Engineer: The target is KJO69_11405, a UPF0250 protein from Gammaproteobacteria, or possibly one domain of it.

Target sequence: MTEATTEELWQFPCNMTFKAMTVARDGIENEVITEIQRHCPGDYSAQIKPSKNGNYYSVSVNIHFQSKAQVESVYKGVHQLDDVKMVL

Our starting binder, an 80-residue minibinder with four helices: QLSKAIIRLFQRFQIYIKIYGKGSDKKYKKAADKATKLYNKFKSVDDEDIEKLEKIRDELIKLFLELTKGNDMVEDLLMD

A model of the two together, with the target as the first chain:
């Protein structure tokens, strides 16, 4: 995916479900929300699903984004958290 | 509805490459080139042509799974 496709692919403002694969522990969803809030102020709730083997959580948060830069900022910030293994 | 889900997959793919892709690693460039060609195909497909749309979705998911090799949770995340 090139920069040339960004304007076609994204229309802002937009709603998107942010998804993270995390370590399965209490409170990890709050850490994810806190990081999201640093880049995208708002009230959020997380949906959590344990992985099949129980080692990980799928943490999902609906976010209303204003720009591509804000999307990238949220993804980069959450990706850098120790207990977040992947952002999607 | 299927077209919207596919747009979300392309958006996730673009971000994934941005976050995890290294400029010198050929696998990310190769996958990004394939995704671009697939997106150009997608743009020409009728929103009601379910068979062609499902093929495009499956190809894009396959690219994701190749990049995230061995992580079966990724498929569940993408299909959610």

Where does it sit?

Analyst: Across the target's N-terminal segment, a helix running past Tyr75, and strands that include the last residue, Leu88. All structures and outcomes here are computed predictions, not assay measurements.

Engineer: What is predicted for binding with leucine in place of the binder's Gln14 and valine in place of its Thr36?

Analyst: Decline. Gln14, in the first helix, hydrogen-bonds to the target's Thr6, Trp10 and Lys68, and Thr36, in the second, to the backbone of its Met1. Neither nonpolar replacement can make those bonds, which probably explains the loss.

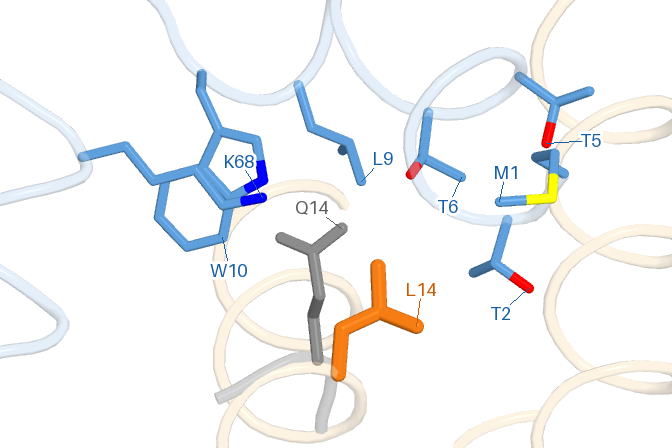
Leucine in place of Gln14 near the target's Thr6, Trp10 and Lys68, with the old side chain gray, the new one orange and target residues blue. Each close-up shows one of several predicted models, with close polar atoms joined by dashes; the text follows the consensus of the predictions, so the two can differ.

Engineer: Back on the starting design, is leucine in place of Gln11, with tyrosine in place of third-helix Phe64, expected to bind worse?

Analyst: Yes, far worse. Leucine still lies against the target's Leu9 and Trp10 but loses glutamine's hydrogen bond to the Leu9 backbone. Tyrosine keeps phenylalanine's contact with the target's Leu88, though its hydroxyl may be unwelcome there. Either edit could be responsible.

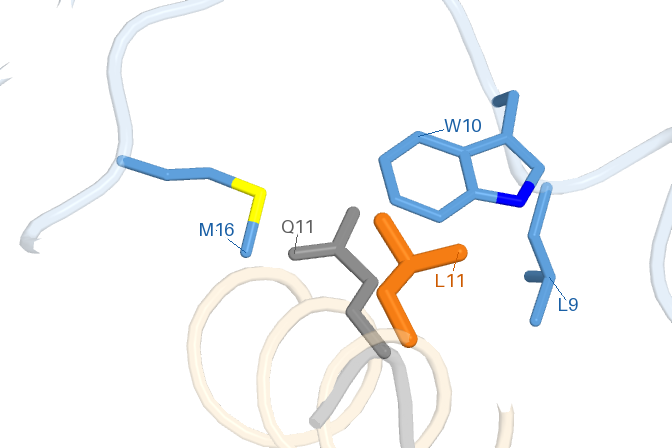
Leucine in place of Gln11, beside the target's Leu9 and Trp10.

Engineer: If I introduce tyrosine in place of Arg12 and arginine in place of Lys43, does predicted binding go down?

Analyst: Yes, it drops. Arg12, in the first helix, hydrogen-bonds to the target's backbone at Thr17 and Leu88, and tyrosine loses the Leu88 bond. Second-helix position 43 keeps its salt bridge to the target's Glu8, so position 12 is the likelier cause.

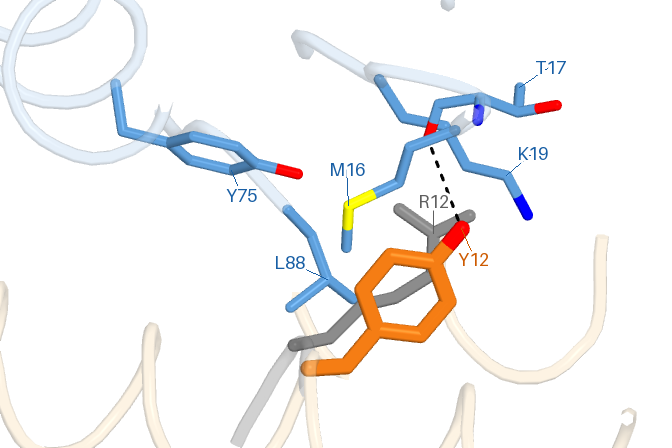
Tyrosine in place of Arg12, near the target's Met16, Thr17 and Leu88.

Engineer: Suppose the best design so far acquires isoleucine in place of Phe64 and glutamate in place of Leu78. Which way would predicted binding move?

Analyst: Probably nowhere. Isoleucine only grazes the target's Leu88, and fourth-helix Leu78 has little contact to lose. The aromatic ring at 64 appears dispensable, but the edits aren't kept.

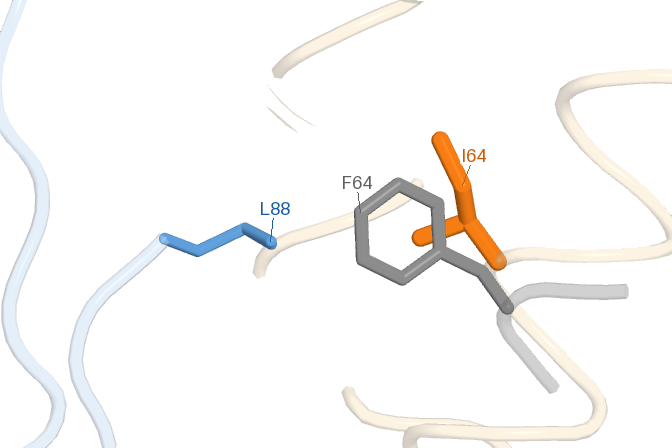
Isoleucine in place of Phe64, near the target's Leu88.

Engineer: Do valine in place of Phe10 and methionine in place of Tyr39 make a better predicted binder?

Analyst: No, a much worse one. Tyr39, in the second helix, covers the target's Met1, Thr5, Glu8 and Leu9, whereas methionine just brushes Thr5. Valine keeps the target's Leu9 but loses Met1. The two rings seem to provide a broad resting surface for the target's N-terminal segment.

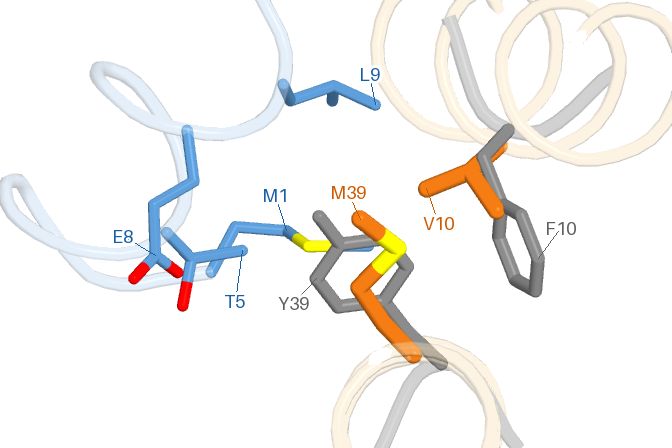
Methionine in place of Tyr39 and valine in place of Phe10, near the target's Met1, Thr5, Glu8 and Leu9.

Engineer: Is proline in place of Tyr20, with valine in place of Thr36, harmful or helpful to the modelled complex?

Analyst: Harmful. Tyr20, late in the first helix, hydrogen-bonds to the target's His79 and Val87 backbone and leans on Met86. Proline touches only the target's Lys76 and may disturb the helix. Valine again gives up threonine's hydrogen bond.

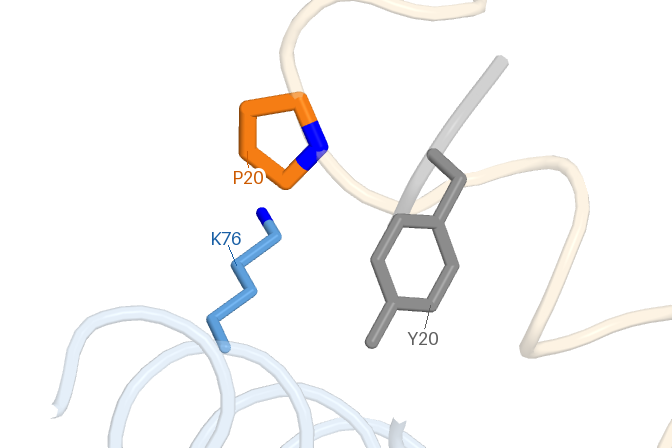
Proline in place of Tyr20 near the target's Lys76, with the old binder laid onto the new pose.

Engineer: Sum up the predicted effect of tyrosine in place of Val74 and proline in place of Asp80.

Analyst: A steep decline. Fourth-helix Val74 nestles against the target's Met86 and Leu88. Tyrosine reaches both, but neighboring contacts fall away, suggesting crowding. Proline, at the binder's tail, also removes a salt bridge to the target's Lys49.

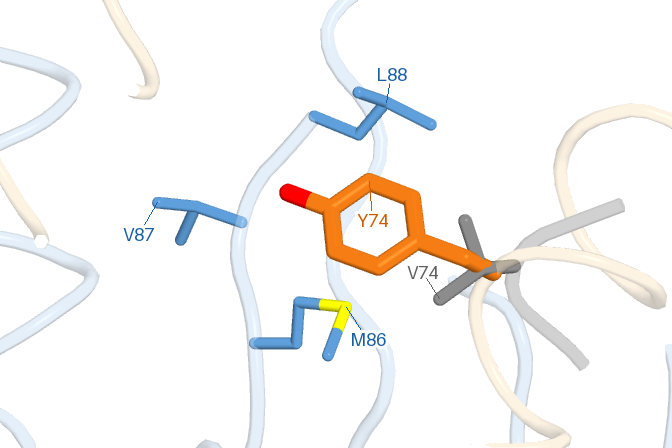
Tyrosine in place of Val74, beside the target's Met86 and Leu88.

Engineer: Is phenylalanine in place of Arg12, with tyrosine in place of Met73, predicted to bind worse?

Analyst: Yes, considerably. Phenylalanine touches the target's Leu88 but cannot reproduce arginine's hydrogen bonds. In the fourth helix, tyrosine retains the target's Met21 and Tyr56 but loses Ser51 and Ser58, which flexible methionine may reach more easily.

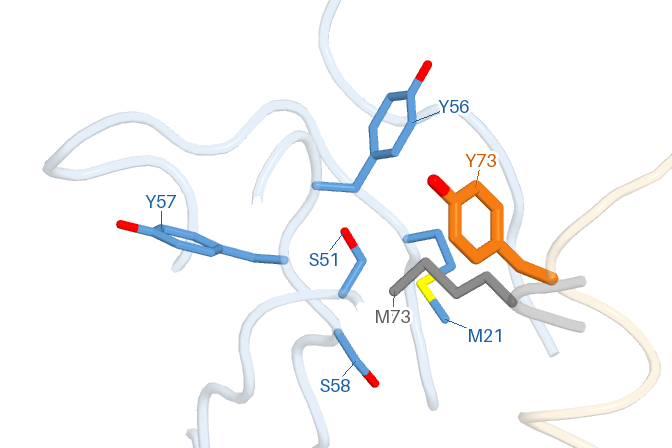
Tyrosine in place of Met73, near the target's Met21, Ser51, Tyr56 and Ser58.

Engineer: With tryptophan in place of Gln11 and phenylalanine in place of Ala32, does expected binding go down?

Analyst: Yes, it falls. Tryptophan reaches the target's Phe12 and Met16 but sacrifices the bond to its Leu9 backbone. Second-helix position 32 trades a backbone hydrogen bond to the target's Met1 for nonpolar contact. The added bulk apparently doesn't repay those bonds.

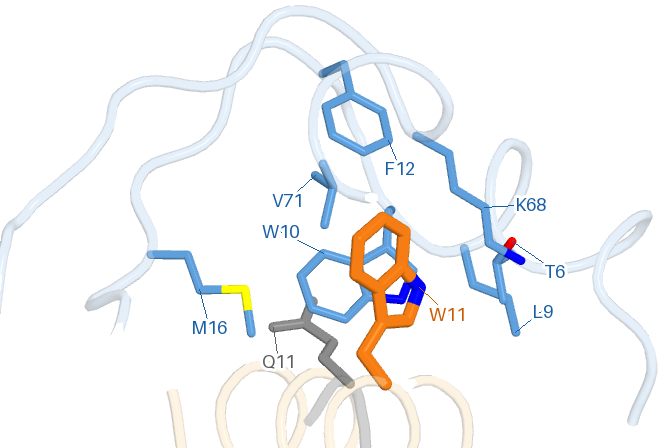
Tryptophan in place of Gln11, near the target's Trp10, Phe12 and Met16.

Engineer: Which way would predicted binding move with valine in place of Ile7 and glutamate in place of Arg12?

Analyst: Downward, most likely. Position 7, in the first helix, only skims the target's Leu9 either way. Glutamate might seem to suit the target's nearby Lys19, yet hardly reaches it and loses arginine's backbone bonds. Those seem to matter more than removing a like-charge pairing.

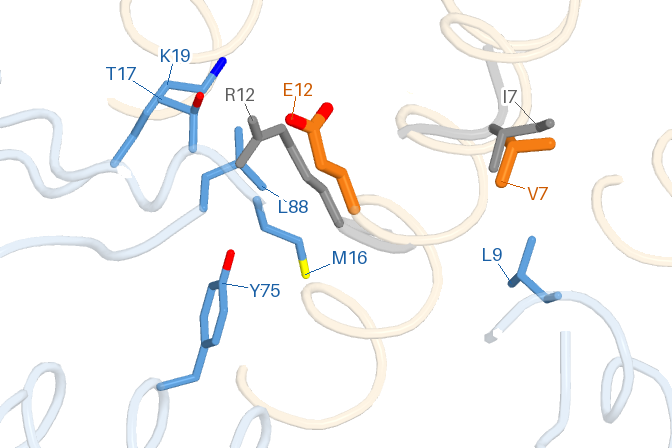
Glutamate in place of Arg12 and valine in place of Ile7, near the target's Leu9, Thr17, Lys19 and Leu88.

Engineer: Does tyrosine in place of Arg12, now with methionine in place of Thr36, make a better predicted binder?

Analyst: No, a worse one. Methionine spreads over the target's Met1, Thr5 and Thr6 but forfeits threonine's hydrogen bond. Tyrosine again misses the backbone of the target's Leu88, as every replacement for Arg12 so far does.

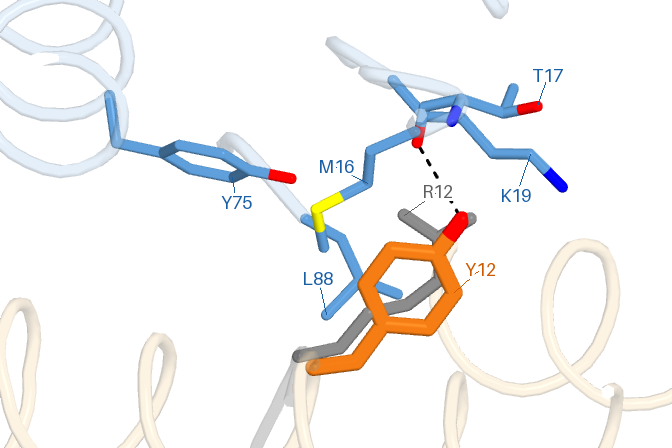
Tyrosine in place of Arg12, near the target's Thr17, Lys19 and Leu88.

Engineer: Is methionine in place of Ile15, with phenylalanine in place of Lys18, harmful or helpful to the modelled complex?

Analyst: Helpful. Both sit in the first helix, facing the target's helix. Methionine keeps isoleucine's contacts with the target's Trp10, Val71 and Tyr75 and adds Glu72. Phenylalanine extends from the target's Glu72 to Lys76, plausibly covering their hydrocarbon stems. I can't separate the contributions, but both edits carry forward in the best design so far.

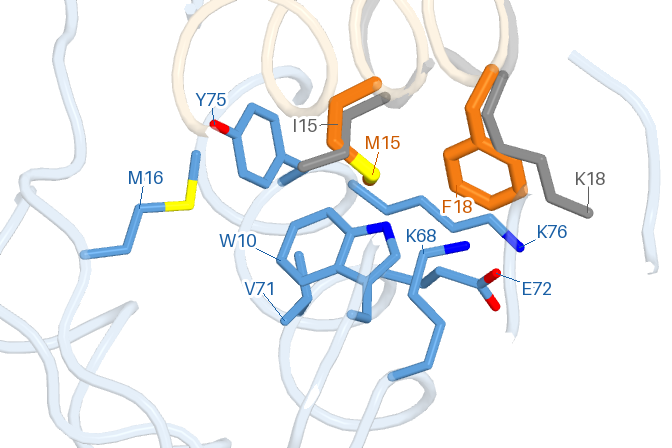
Methionine in place of Ile15 and phenylalanine in place of Lys18, near the target's Trp10, Val71, Glu72, Tyr75 and Lys76.

Engineer: On that design, give me a verdict on the predicted effect of glutamate in place of Phe10 and tryptophan in place of Tyr16.

Analyst: Decline. First-helix tryptophan keeps the target's Leu88 and adds Met86. Glutamate still touches the target's Leu9, but puts a charge against a greasy side chain, a plausible cost. The binder's second helix also loses contacts with the target's Met1.

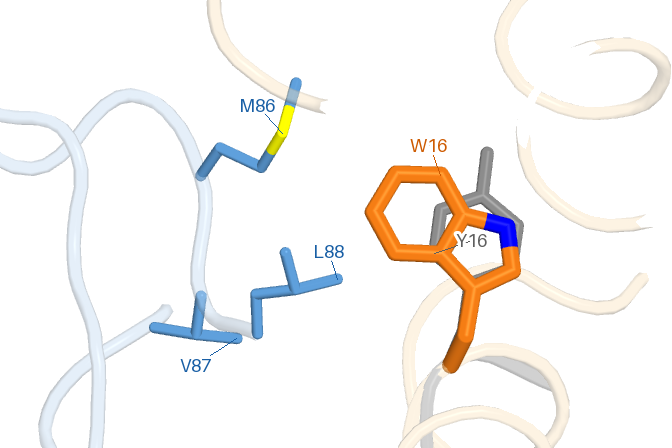
Tryptophan in place of Tyr16, beside the target's Met86 and Leu88.

Engineer: Is phenylalanine in place of Met15, with tyrosine in place of Ala32, expected to bind worse?

Analyst: Yes, much worse. Phenylalanine keeps methionine's partners and adds the target's Lys68, while tyrosine gains hydrogen bonds to the target's Met1 and Thr2 backbone. Some contacts vanish elsewhere, perhaps through crowding, but the contacts don't really explain so large a drop.

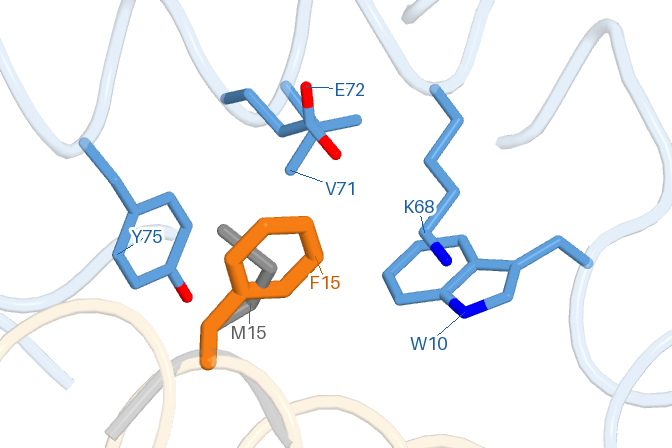
Phenylalanine in place of Met15, among the target's Trp10, Lys68, Val71, Glu72 and Tyr75.

Engineer: If I introduce tryptophan in place of Phe10 and aspartate in place of Ile19, does predicted binding go down?

Analyst: Yes, sharply. First-helix Ile19 fits among the target's Tyr75, Lys76, His79 and Val87. Aspartate hydrogen-bonds to His79 but abandons the rest, probably a poor exchange in a largely nonpolar pocket. Tryptophan keeps the target's Leu9, though its bulk could contribute.

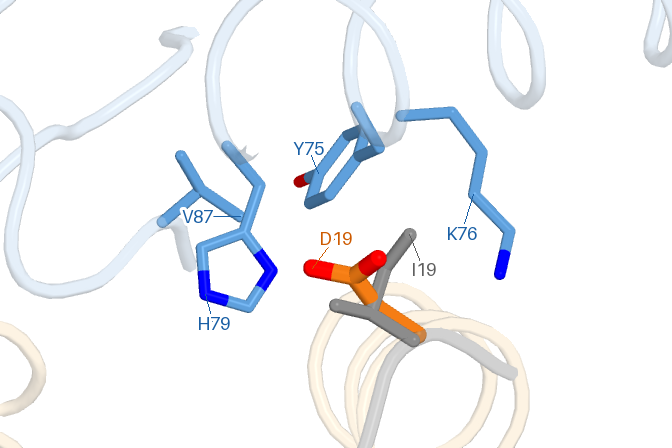
Aspartate in place of Ile19, near the target's Tyr75, Lys76, His79 and Val87.

Engineer: Suppose the best design so far acquires aspartate in place of Tyr39 and tyrosine in place of Asp80. Where does predicted binding go?

Analyst: Downward, most likely. Aspartate loses nearly all the ring's contact with the target's N-terminal segment, and may repel its Glu8. Tyrosine at 80 exchanges a salt bridge to the target's Lys49 and a hydrogen bond to its Ser58 for glancing contacts.

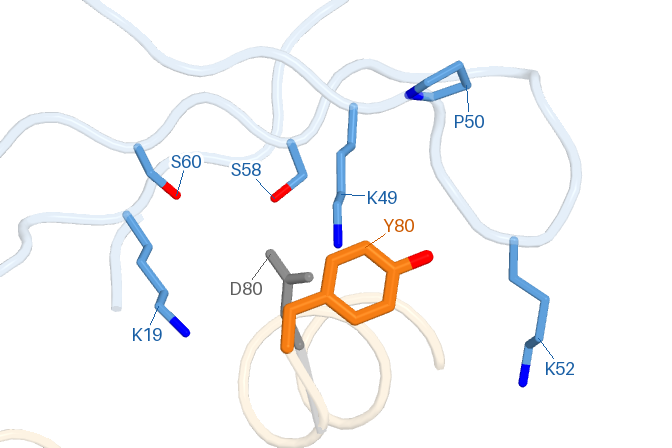
Tyrosine in place of Asp80, near the target's Lys19, Lys49 and Ser58.

Engineer: Do glutamate in place of Gln14 and serine in place of Asp72 make a better predicted binder?

Analyst: No, about the same, so they aren't kept. Glutamate preserves the hydrogen bonds to the target's Thr6 and Trp10 and forms a salt bridge with Lys68, but loses contact with Met1 and Leu9. Those changes may cancel. Fourth-helix position 72 stays clear of the target either way.

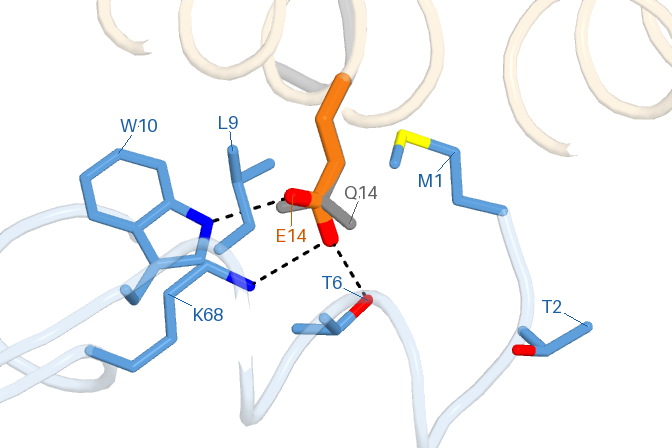
Glutamate in place of Gln14, near the target's Thr6, Trp10 and Lys68.

Engineer: Is phenylalanine in place of Leu77, with valine in place of Leu78, harmful or helpful to the modelled complex?

Analyst: Harmful. Phenylalanine keeps this fourth-helix position against the target's Ala20, Met21, Met86 and Leu88 and adds Ser58, but the backbone hydrogen bond to Lys19 disappears. Valine pulls back from the target's Leu88. The leucines probably fit these strands more closely.

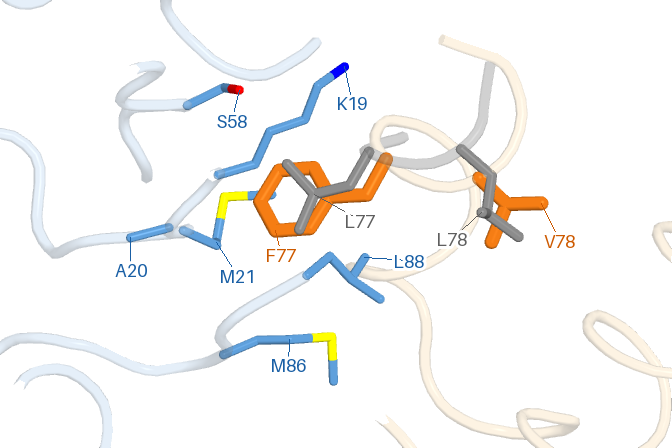
Phenylalanine in place of Leu77 and valine in place of Leu78, near the target's Lys19, Met21, Met86 and Leu88.

Engineer: What is predicted for glutamine in place of Arg8 and aspartate in place of Gln14?

Analyst: Improvement. First-helix glutamine keeps arginine's hydrogen bond to the target's Asn15 backbone, adds one to the Thr17 backbone and touches Met16. Aspartate bonds to the target's Trp10 and forms a salt bridge with Lys68. Glutamate makes that bridge without a predicted gain, so the benefit may come from aspartate's shorter reach, from glutamine, or both. Both edits are kept.

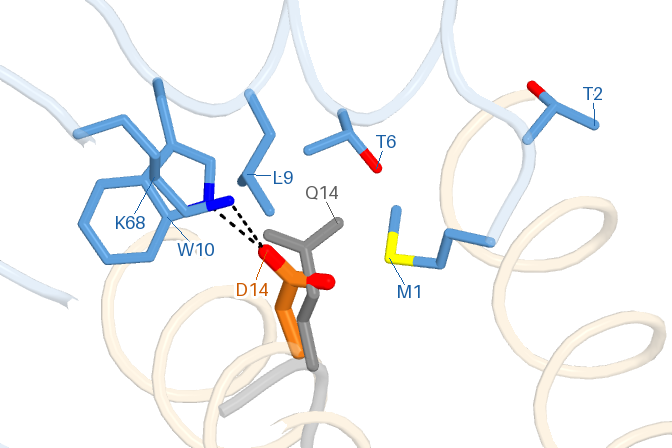
Aspartate in place of Gln14, near the target's Trp10 and Lys68.

Engineer: Which design is best overall?

Analyst: That one, with Gln8, Asp14, Met15 and Phe18. It is predicted to bind better than the start, with a confidently modelled interface.

Final sequence: QLSKAIIQLFQRFDMYIFIYGKGSDKKYKKAADKATKLYNKFKSVDDEDIEKLEKIRDELIKLFLELTKGNDMVEDLLMD

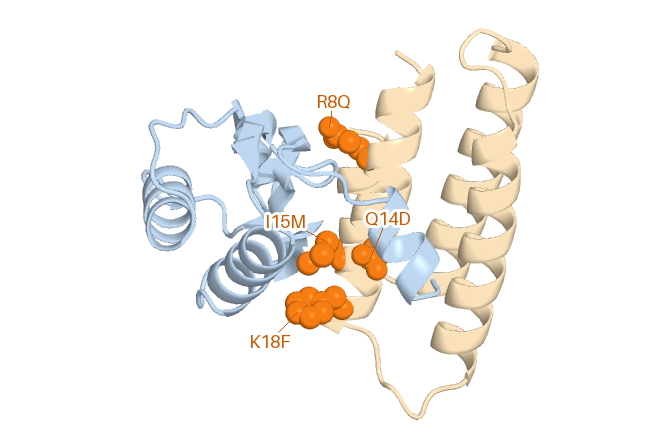
The final complex, with the target pale blue, the binder pale orange and side chains that differ from the start as orange spheres.

Engineer: So what does this target want from a binder?

Analyst: The edits come in pairs, so individual preferences are inferences. The predictions favor a first helix that combines hydrogen bonding with fitted nonpolar contact. Binder Gln8 and Arg12 engage the backbone of the target's strands, glutamine suits position 11, and a polar residue at 14, aspartate in the best design, meets the target's Trp10 and Lys68. Binder Met15, Phe18 and Ile19 cover the target's helix, with Tyr20 bonding to the target's His79 and Val87.

Elsewhere, they favor binder Phe10 and Tyr39 against the target's N-terminal segment, a hydrogen-bonding threonine at 36, and nonaromatic hydrophobic side chains at 73, 74 and 77 against the strands. They disfavor replacing Arg12 or Asp80, placing acids at 10, 19 or 39, and introducing rings at 11, 15, 32, 73, 74 or 77, even where a ring adds contacts.